The target is a GerMN domain-containing protein from Treponema saccharophilum: MVLKMLDVRKIAGAFFAASLALALSGCSGGSEYTMLFPEIGVGDKKEIIRKEKRRLPKEPSQGVIAMFVEELVLGPQTPRLRPLFSRGTHVEFCFMGGNDLYVDISRDALFELSDAVDIQGGISLFEENIRKNFKNIENIVLFIDGRVVNE

The starting design is a 63-residue helical minibinder: QESEKERKRRARIAIVRLFRAFKRKVAEELGLSDEDARHLTDKLFQEFFENFDPETLAELFEQ

This is the structural model for those sequences.
């Protein structure tokens, strides 16, 4: 009982430090998404899909769906995962029309320079990623270099 | 029937052509980087397709 009174300053300091830590950790201000990427180094060509958690801002200037698509096309942050499309691939446009998502990616996606890139698998995973994270999108219209590829 | 599918296909081709032309014009007139012009054009197209049918764009491109 007496010891509790003598330690009030230490208790207040611990409370202030805990409050500050909570404020710092609670101020991330983003939403978490699950992205799916193939694993590097599967020699038997069996596709192994791994999950990567990705935190994105709640209100990015381009909109959350557009930012998600841009980040998805840029590829994984986890060292042993590979991107969906050839390196250098980027988004040329991304917008909603009604409940349909229209996305064009650059022609870099057409260059399959290594066994780590499979264009049909990349298209399928692209759609699966969007469907997993955005339930209200009815149709995804994907273009590569301005030509529809997922009709 | 197949005519509706073909009309949608032509509309989607027209959308791409229109987007690229509009982005180029916006970038030149406003002095924007390619990325900024793209993002602005994305927003304009999103608003446009809330109010206008893509098949109307196909008709405009035909004459």
């Amino acid at each position: 009982m007496v010891l509790k009174m003598l330690d009030v300053r230490k208790i207040a300091g611990a409370f202030f430090a805990a409050s500050l830590a909570l404020a710092l950790s609670g101020c991330s201000g983003g939403s978490e998404y699950t992205m799916l990427f193939p694993e590097i180094g599967v020699g038997d060509k069996k596709e192994i899909i791994r999950k990567e958690k990705r935190r994105l801002p709640k209100e990015p200037s381009q909109g959350v769906i557009a930012m998600f698509v841009e980040e998805l096309v840029l590829g994984p942050q986890t060292p042993r995962l590979r991107p969906l499309f050839s390196r250098g691939t980027h988004v040329e446009f991304c917008f909603m029309g009604g409940n349909d998502l229209y996305v064009d990616i650059s022609r870099d996606a057409l260059f399959e320079l290594s066994d780590a890139v499979d264009i049909q698998g990349g298209i399928s995973l692209f759609e699966e990623n969007i469907r997993k994270n955005f339930k209200n999108i009815e149709n995804i219209v994907l273009f590569i270099d301005g030509r529809v590829v997922n009709e | 029937q197949e005519s509706e599918k073909e009309r949608k296909r032509r509309a989607r081709i027209a959308i791409v052509r229109l987007f690229r032309a509009f982005k180029r014009k916006v970038a030149e007139e406003l002095g924007l980087s390619d990325e900024d012009a793209r993002h602005l054009t994305d927003k304009l197209f999103q608003e446009f397709f809330e109010n206008f049918d893509p098949e109307t764009l196909a008709e405009l491109f035909e004459q």

The site lies mostly on the target's strands. It offers hydrophobic side chains (F93, F95, V141, F143, V148), accessible backbone at C94 and M96, and several acids (E70, E92, D104, D145, E151). The binder's first helix brings R9, R12, V16, F19 and R20 to this surface, and its second contributes R38, H39, D42, K43, F45, Q46 and F49.

Every structure and binding outcome here is computed, with nothing measured in an experiment. Each candidate carries mutations in the binder and is compared with the reference, the best design so far.

What does F19L+F45R+Q46S do to the starting design? Predicted affinity is far lower. The binder's F19 lay against the target's F93 and F95, whereas leucine reaches only F93. Arginine at 45 still meets F95, but puts a charge where an aromatic ring was. Serine at 46 loses glutamine's hydrogen bond to the target's M96 backbone, and the binder shifts. Poorer coverage of the target's rings is a plausible cause, though the mutations cannot be separated.

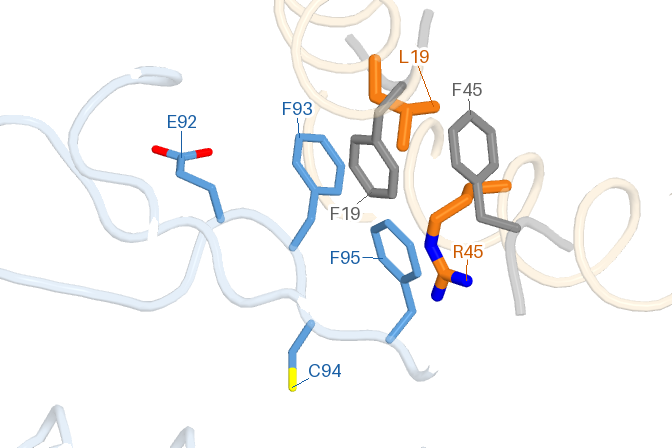
F19L and F45R beside the target's F93 and F95, with old side chains gray, new ones orange and target residues blue. Each close-up shows one of several predicted models, with close polar atoms joined by dashes; some don't hold up in repeat predictions, and the text doesn't count them.

How does R38W+Q46R+P54V fare? It scores far below the reference, with no reliable placement on the target. The binder's R38 had formed a salt bridge with the target's E70, hydrogen-bonded to the V91 backbone and rested on E92 and F93. A rigid tryptophan may fit that space badly, but the candidate also replaces Q46, the partner of the target's M96, and P54 in the third helix.

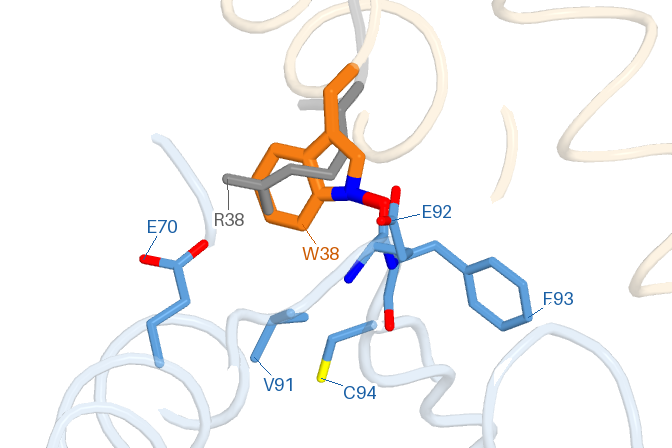
R38W with the target's E70, V91, E92 and F93.

What about D42Q, in the second helix? Computed binding goes up, and this becomes the reference. Like aspartate, glutamine hydrogen-bonds to the target's C94 backbone and packs against that residue, although it no longer lies on F93. A neutral amide probably costs less to bury than a carboxylate, especially on an acidic surface. The binder's I15 also picks up the target's Y102. The gain comes even though the binder's R38 loses its salt bridge to E70 and its F19 slips off F95.

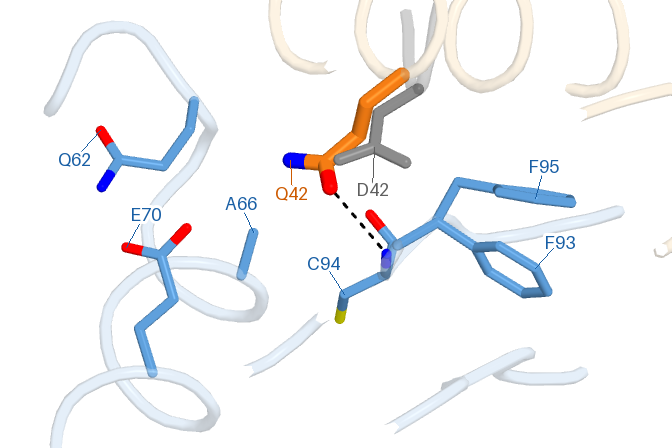
D42Q near the target's Q62, F93, C94 and F95.

With Q42 in place, what follows from V16A+F45W+F49H? The candidate comes out far behind in the prediction. Alanine at 16 keeps the target's F93 and F143 but no longer reaches G146. Tryptophan at 45 stays on F95 and adds a hydrogen bond to the M96 backbone. Histidine at 49 gives up both the packing on F95 and a backbone hydrogen bond with the target's G98. The binder moves, and the lost hydrophobic packing may outweigh the new bond.

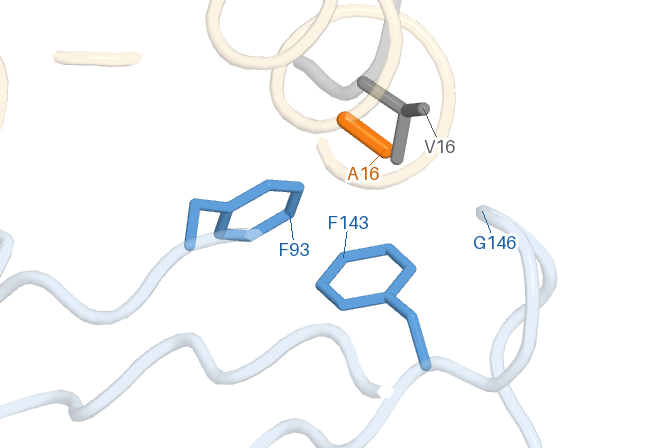
V16A with the target's F93, F143 and G146.

Does L60F make a difference? Predicted affinity is about the same, so the reference keeps leucine. Neither side chain at this third-helix position makes lasting contact with the target.

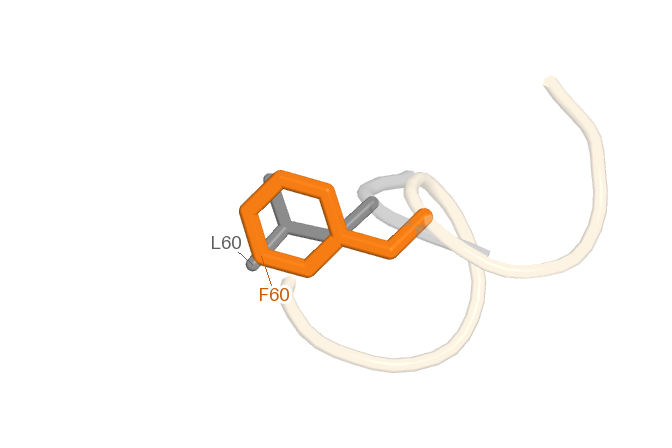
L60F, with no target residue near enough to draw.

And H39Y, in the second helix? Computed binding holds roughly level. Histidine has no consistent partner in this reference, while tyrosine packs against the target's Q62 and E70 and hydrogen-bonds to E70. The added contacts bring no evident benefit, and H39 stays.

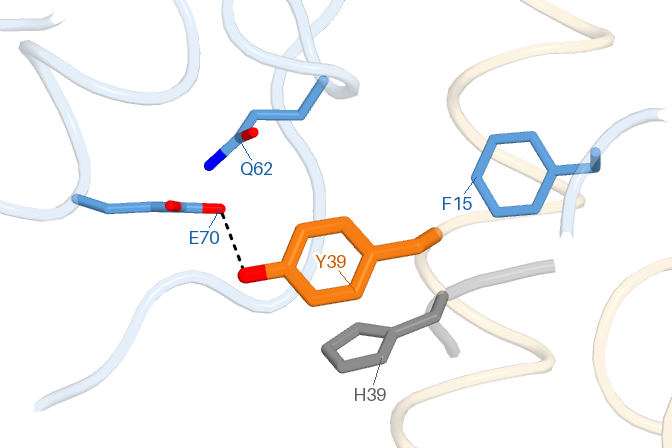
H39Y with the target's F15, Q62 and E70.

What happens with V26I? It scores about even with the reference and is not kept. This first-helix position stays off the target with either side chain, and new packing between the binder's Q46 and the target's M96 makes no appreciable difference.

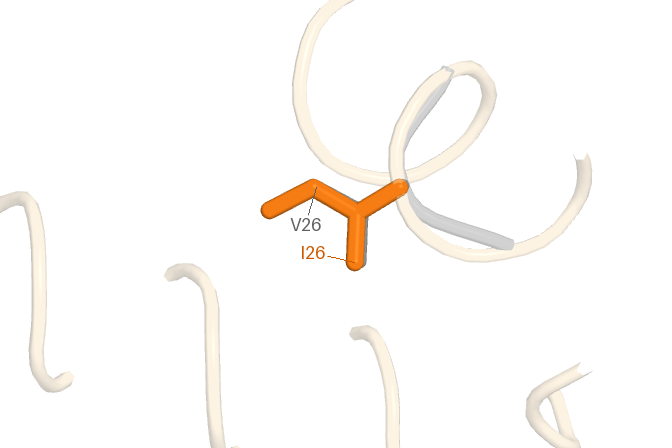
V26I, with no target residue in drawing range.

Where does R12L+I15V+D53N land? Far behind in the prediction, without a convincing bound arrangement. The binder's R12 had stretched across the target's V141, F143 and V148, and its I15 had rested on Y102. Both replacements are shorter and could weaken the first helix's hold. D53, in a binder loop, only grazed Y102, but its share of the loss is unknown.

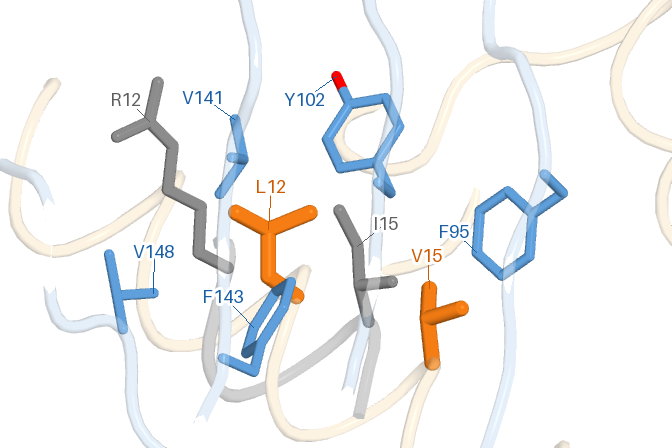
R12L and I15V among the target's F95, Y102, V141, F143 and V148.

What is the effect of R38D? Predicted affinity falls sharply, and the binder finds no dependable position. Arginine had hydrogen-bonded to the target's V91 backbone and lain along E92. Aspartate is too short to pack that way and brings a negative charge toward E92 and E70, so both lost packing and repulsion are likely.

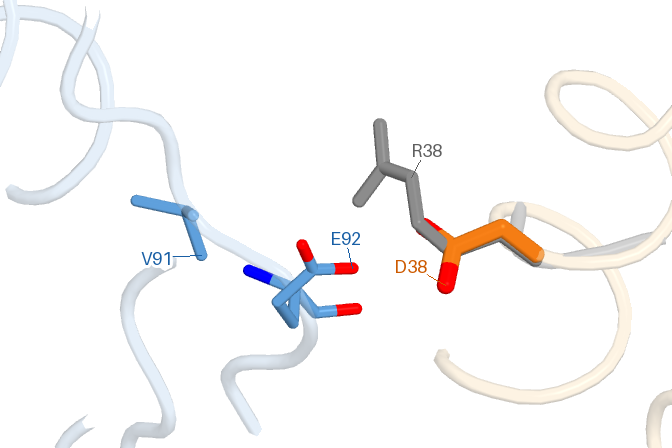
R38D, laid onto the earlier design's pose, beside the target's V91 and E92.

How does R20N+E50L+P54Y compare? It scores far below the reference. Asparagine at 20 abandons arginine's salt bridges to the target's D104 and D145. Leucine at 50, in a loop, only skims the target, as glutamate did. Tyrosine at 54 extends proline's contacts with G97 and Y102 to include F95 and M96, but the binder shifts and its F49 leaves the target's F95 and G98. The missing charge, crowding by tyrosine, or both could be responsible.

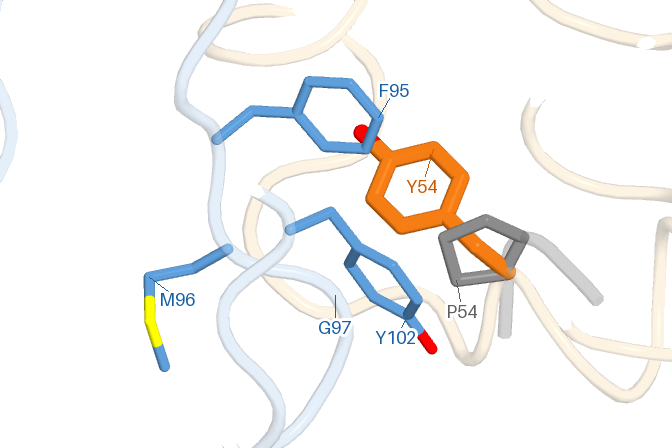
P54Y with the target's F95, M96, G97 and Y102.

What does F19M do? Computed binding goes down a long way. Methionine touches the target's F93 and F95, where phenylalanine in this reference touches only F93. However, the binder settles differently: its R12 leaves the target's V148, I15 leaves Y102 and V16 leaves F93, while other contacts form. The flat, rigid ring may seat the first helix in a way that a flexible chain cannot.

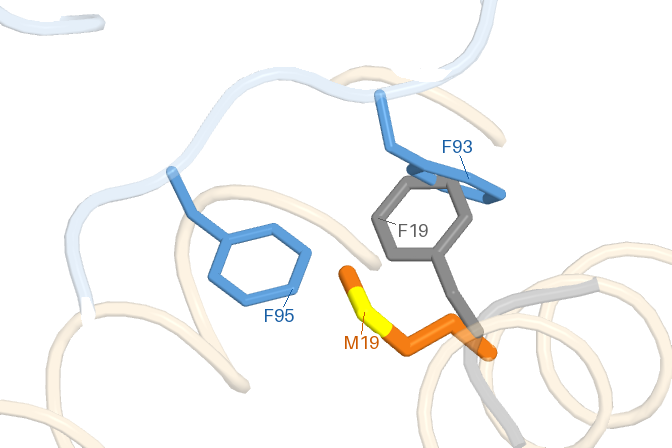
F19M beside the target's F93 and F95, with the old binder laid onto the new pose.

What comes of F22E+R38M+Q46S? Predicted affinity is higher, and these mutations join Q42 in the new reference. Position 22, in the first helix, has no regular target contact before or after. Methionine at 38 gives up the hydrogen bond to the target's V91 but packs on F93 as well as E92, which suits a long nonpolar chain. Serine at 46 hydrogen-bonds to the target's M96 backbone, where glutamine had been reaching to that of Q62.

The binder shifts, bringing its I15 and F19 onto the target's F95 and its H39 against Q62. Better coverage of the target's rings may explain the gain, but no single mutation can take the credit. Q46S also appeared in the first candidate, where the serine found no partner.

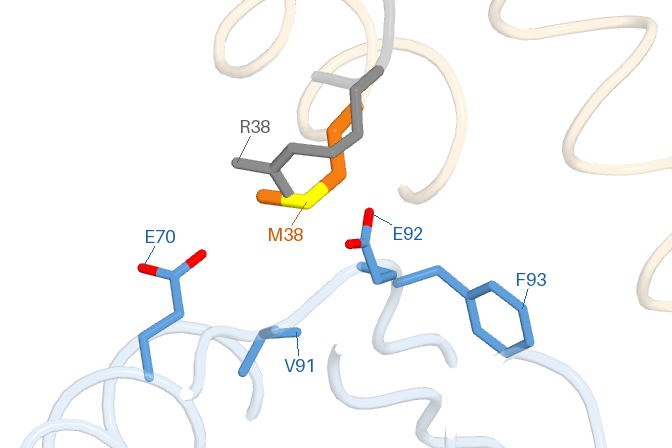
R38M with the target's E70, V91, E92 and F93.

How does R12L behave by itself on this reference? It comes out behind in the prediction. Leucine covers the same target residues as arginine: V141, F143 and V148. Elsewhere, the binder's I15 and E55 lose the target's Y102, and its F49 loses the backbone bond to G98. The local contacts do not explain the drop, though arginine's length or charge may help position the binder.

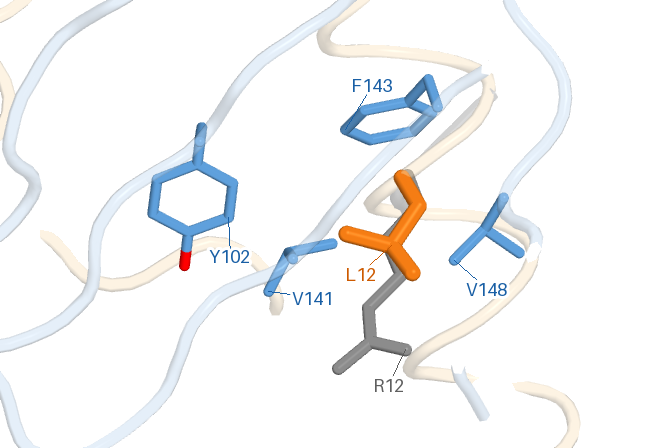
R12L with the target's Y102, V141, F143 and V148, the old binder laid onto the new pose.

What about Q42I? It scores below the reference. Isoleucine packs against the target's Q62, F93 and C94, but its side chain cannot hydrogen-bond to the C94 backbone. The binder moves and its M38 comes off F93. Extra hydrophobic contact seems a poor exchange for that bond.

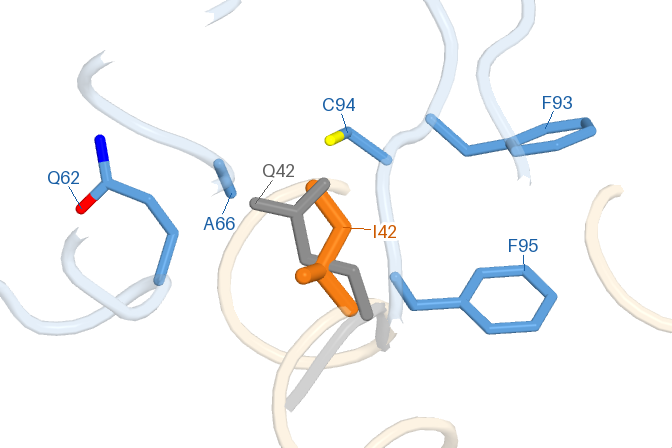
Q42I near the target's Q62, F93 and C94, with the old binder laid onto the new pose.

What does L60F do in this background? Computed binding is essentially unchanged. The position again lies away from the target, and leucine stays.

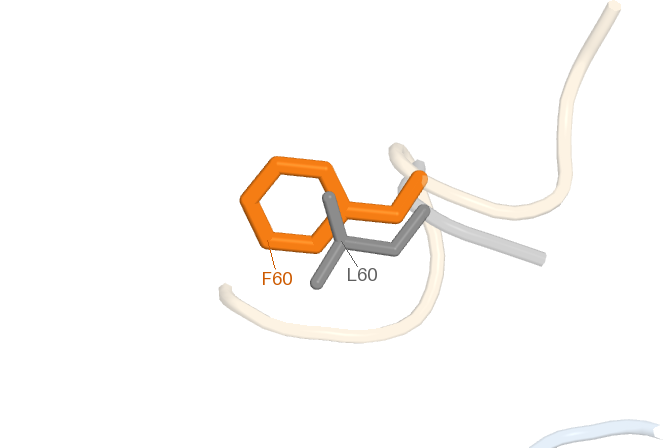
L60F, with the old binder laid onto the new pose and no target residue close enough to show.

How does R12L+F19W+Q42D turn out? Predicted affinity is much lower, and no trustworthy complex emerges. R12L has already cost something alone. Tryptophan at 19 adds bulk where phenylalanine fitted against the target's F93 and F95, and aspartate at 42 returns a charge to the spot beside C94. Any of these could contribute.

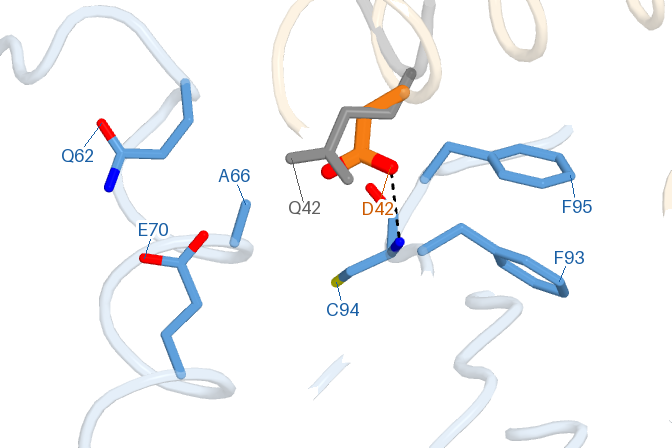
Q42D with the target's Q62, E70, F93, C94 and F95.

What does H39Y give on the present reference? Computed binding goes down. Histidine now packs on the target's Q62 and hydrogen-bonds to E70, so tyrosine largely repeats those contacts while adding some packing on E70. The target's F93 loses the binder's M38 and gains its Q42. That rearrangement may be why a previously neutral mutation now carries a cost.

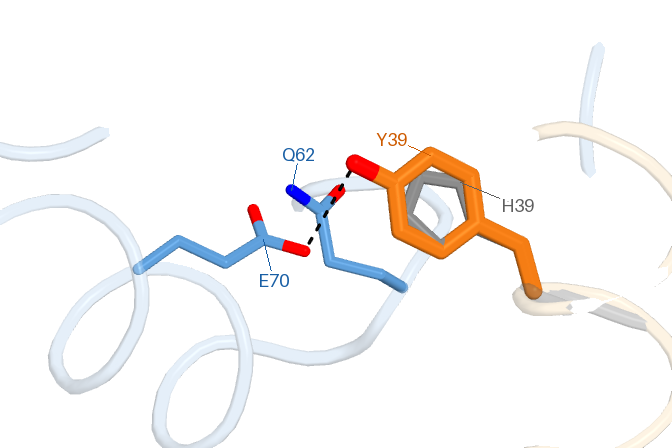
H39Y beside the target's Q62 and E70, with the old binder laid onto the new pose.

And Q42D alone? It scores far below the reference, with no credible placement of the binder. Glutamine's hydrogen bond to the target's C94 backbone is exchanged for a shorter, charged side chain on an acidic surface. This mutation would be enough to account for the drop seen with R12L+F19W+Q42D. The starting design did dock with D42, perhaps because the neighbouring R38, now methionine, offset its charge.

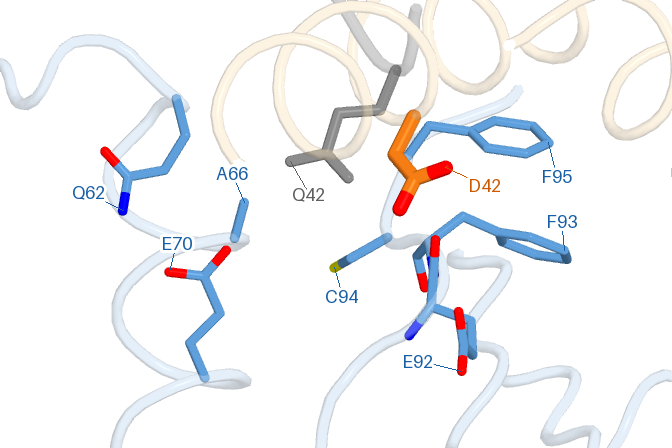
Q42D, laid onto the earlier design's pose, near the target's E70, E92, F93 and C94.

What happens with R20Y? It comes out far behind in the prediction. Tyrosine packs on the target's F93 and hydrogen-bonds to D104, but forfeits the salt bridges to D104 and D145. The binder shifts and its M38 loses F93. Together with the candidate containing R20N, this suggests that the target's aspartates are best met by a positive charge.

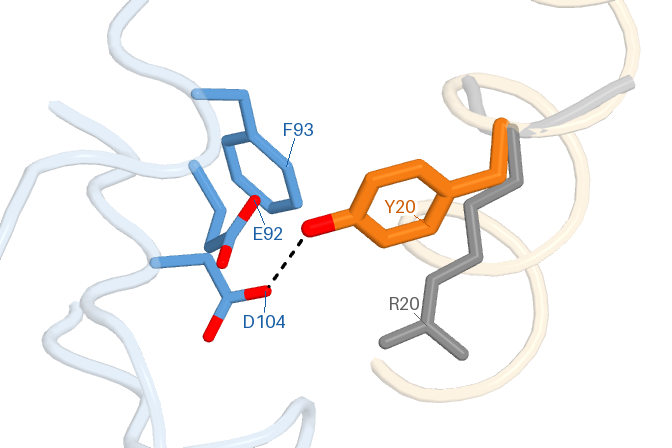
R20Y with the target's E92, F93 and D104, the old binder laid onto the new pose.

The best design overall carries F22E+R38M+D42Q+Q46S. Its predicted affinity is far higher than the starting design's, and its interface is modelled with confidence: QESEKERKRRARIAIVRLFRAEKRKVAEELGLSDEDAMHLTQKLFSEFFENFDPETLAELFEQ

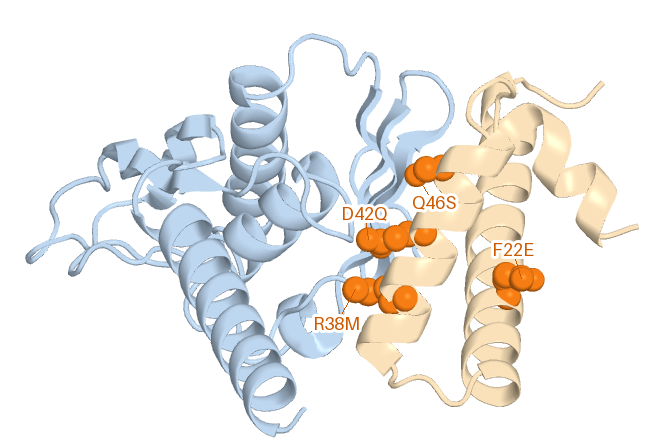
The final complex, with the target pale blue, the binder pale orange and side chains that differ from the start shown as orange spheres.

The predictions favor a binder that covers the target's F93 and F95 with well-fitted hydrophobic side chains. In the final design these are I15, V16, F19, M38, F45 and F49. The case for phenylalanine at 19 is the most direct, since the others were changed to these or other hydrophobic residues only in combinations. Along the target's backbone, the predictions favor a neutral hydrogen-bonding side chain at 42, with glutamine meeting C94. The binder's S46 and the backbone of its F49 continue that line to the target's M96 and G98.

Around this core, they favor arginine at 20 for the target's D104 and D145, arginine at 12 across V141, F143 and V148, and histidine at 39 beside Q62 and E70. The binder's R9 also pairs with the target's E151, and its P54 and E55 sit against Y102, though none of these was tested alone.

The changes to avoid, by these predictions, are aspartate at 38 or 42, loss of the charge at 20, and trading the hydrogen bond at 42 for hydrophobic bulk. The mutations tried at 26 and 60, away from the site, offer nothing. Added contacts are an unreliable guide here, because several candidates gain them locally and still lose computed binding as the rest of the binder moves.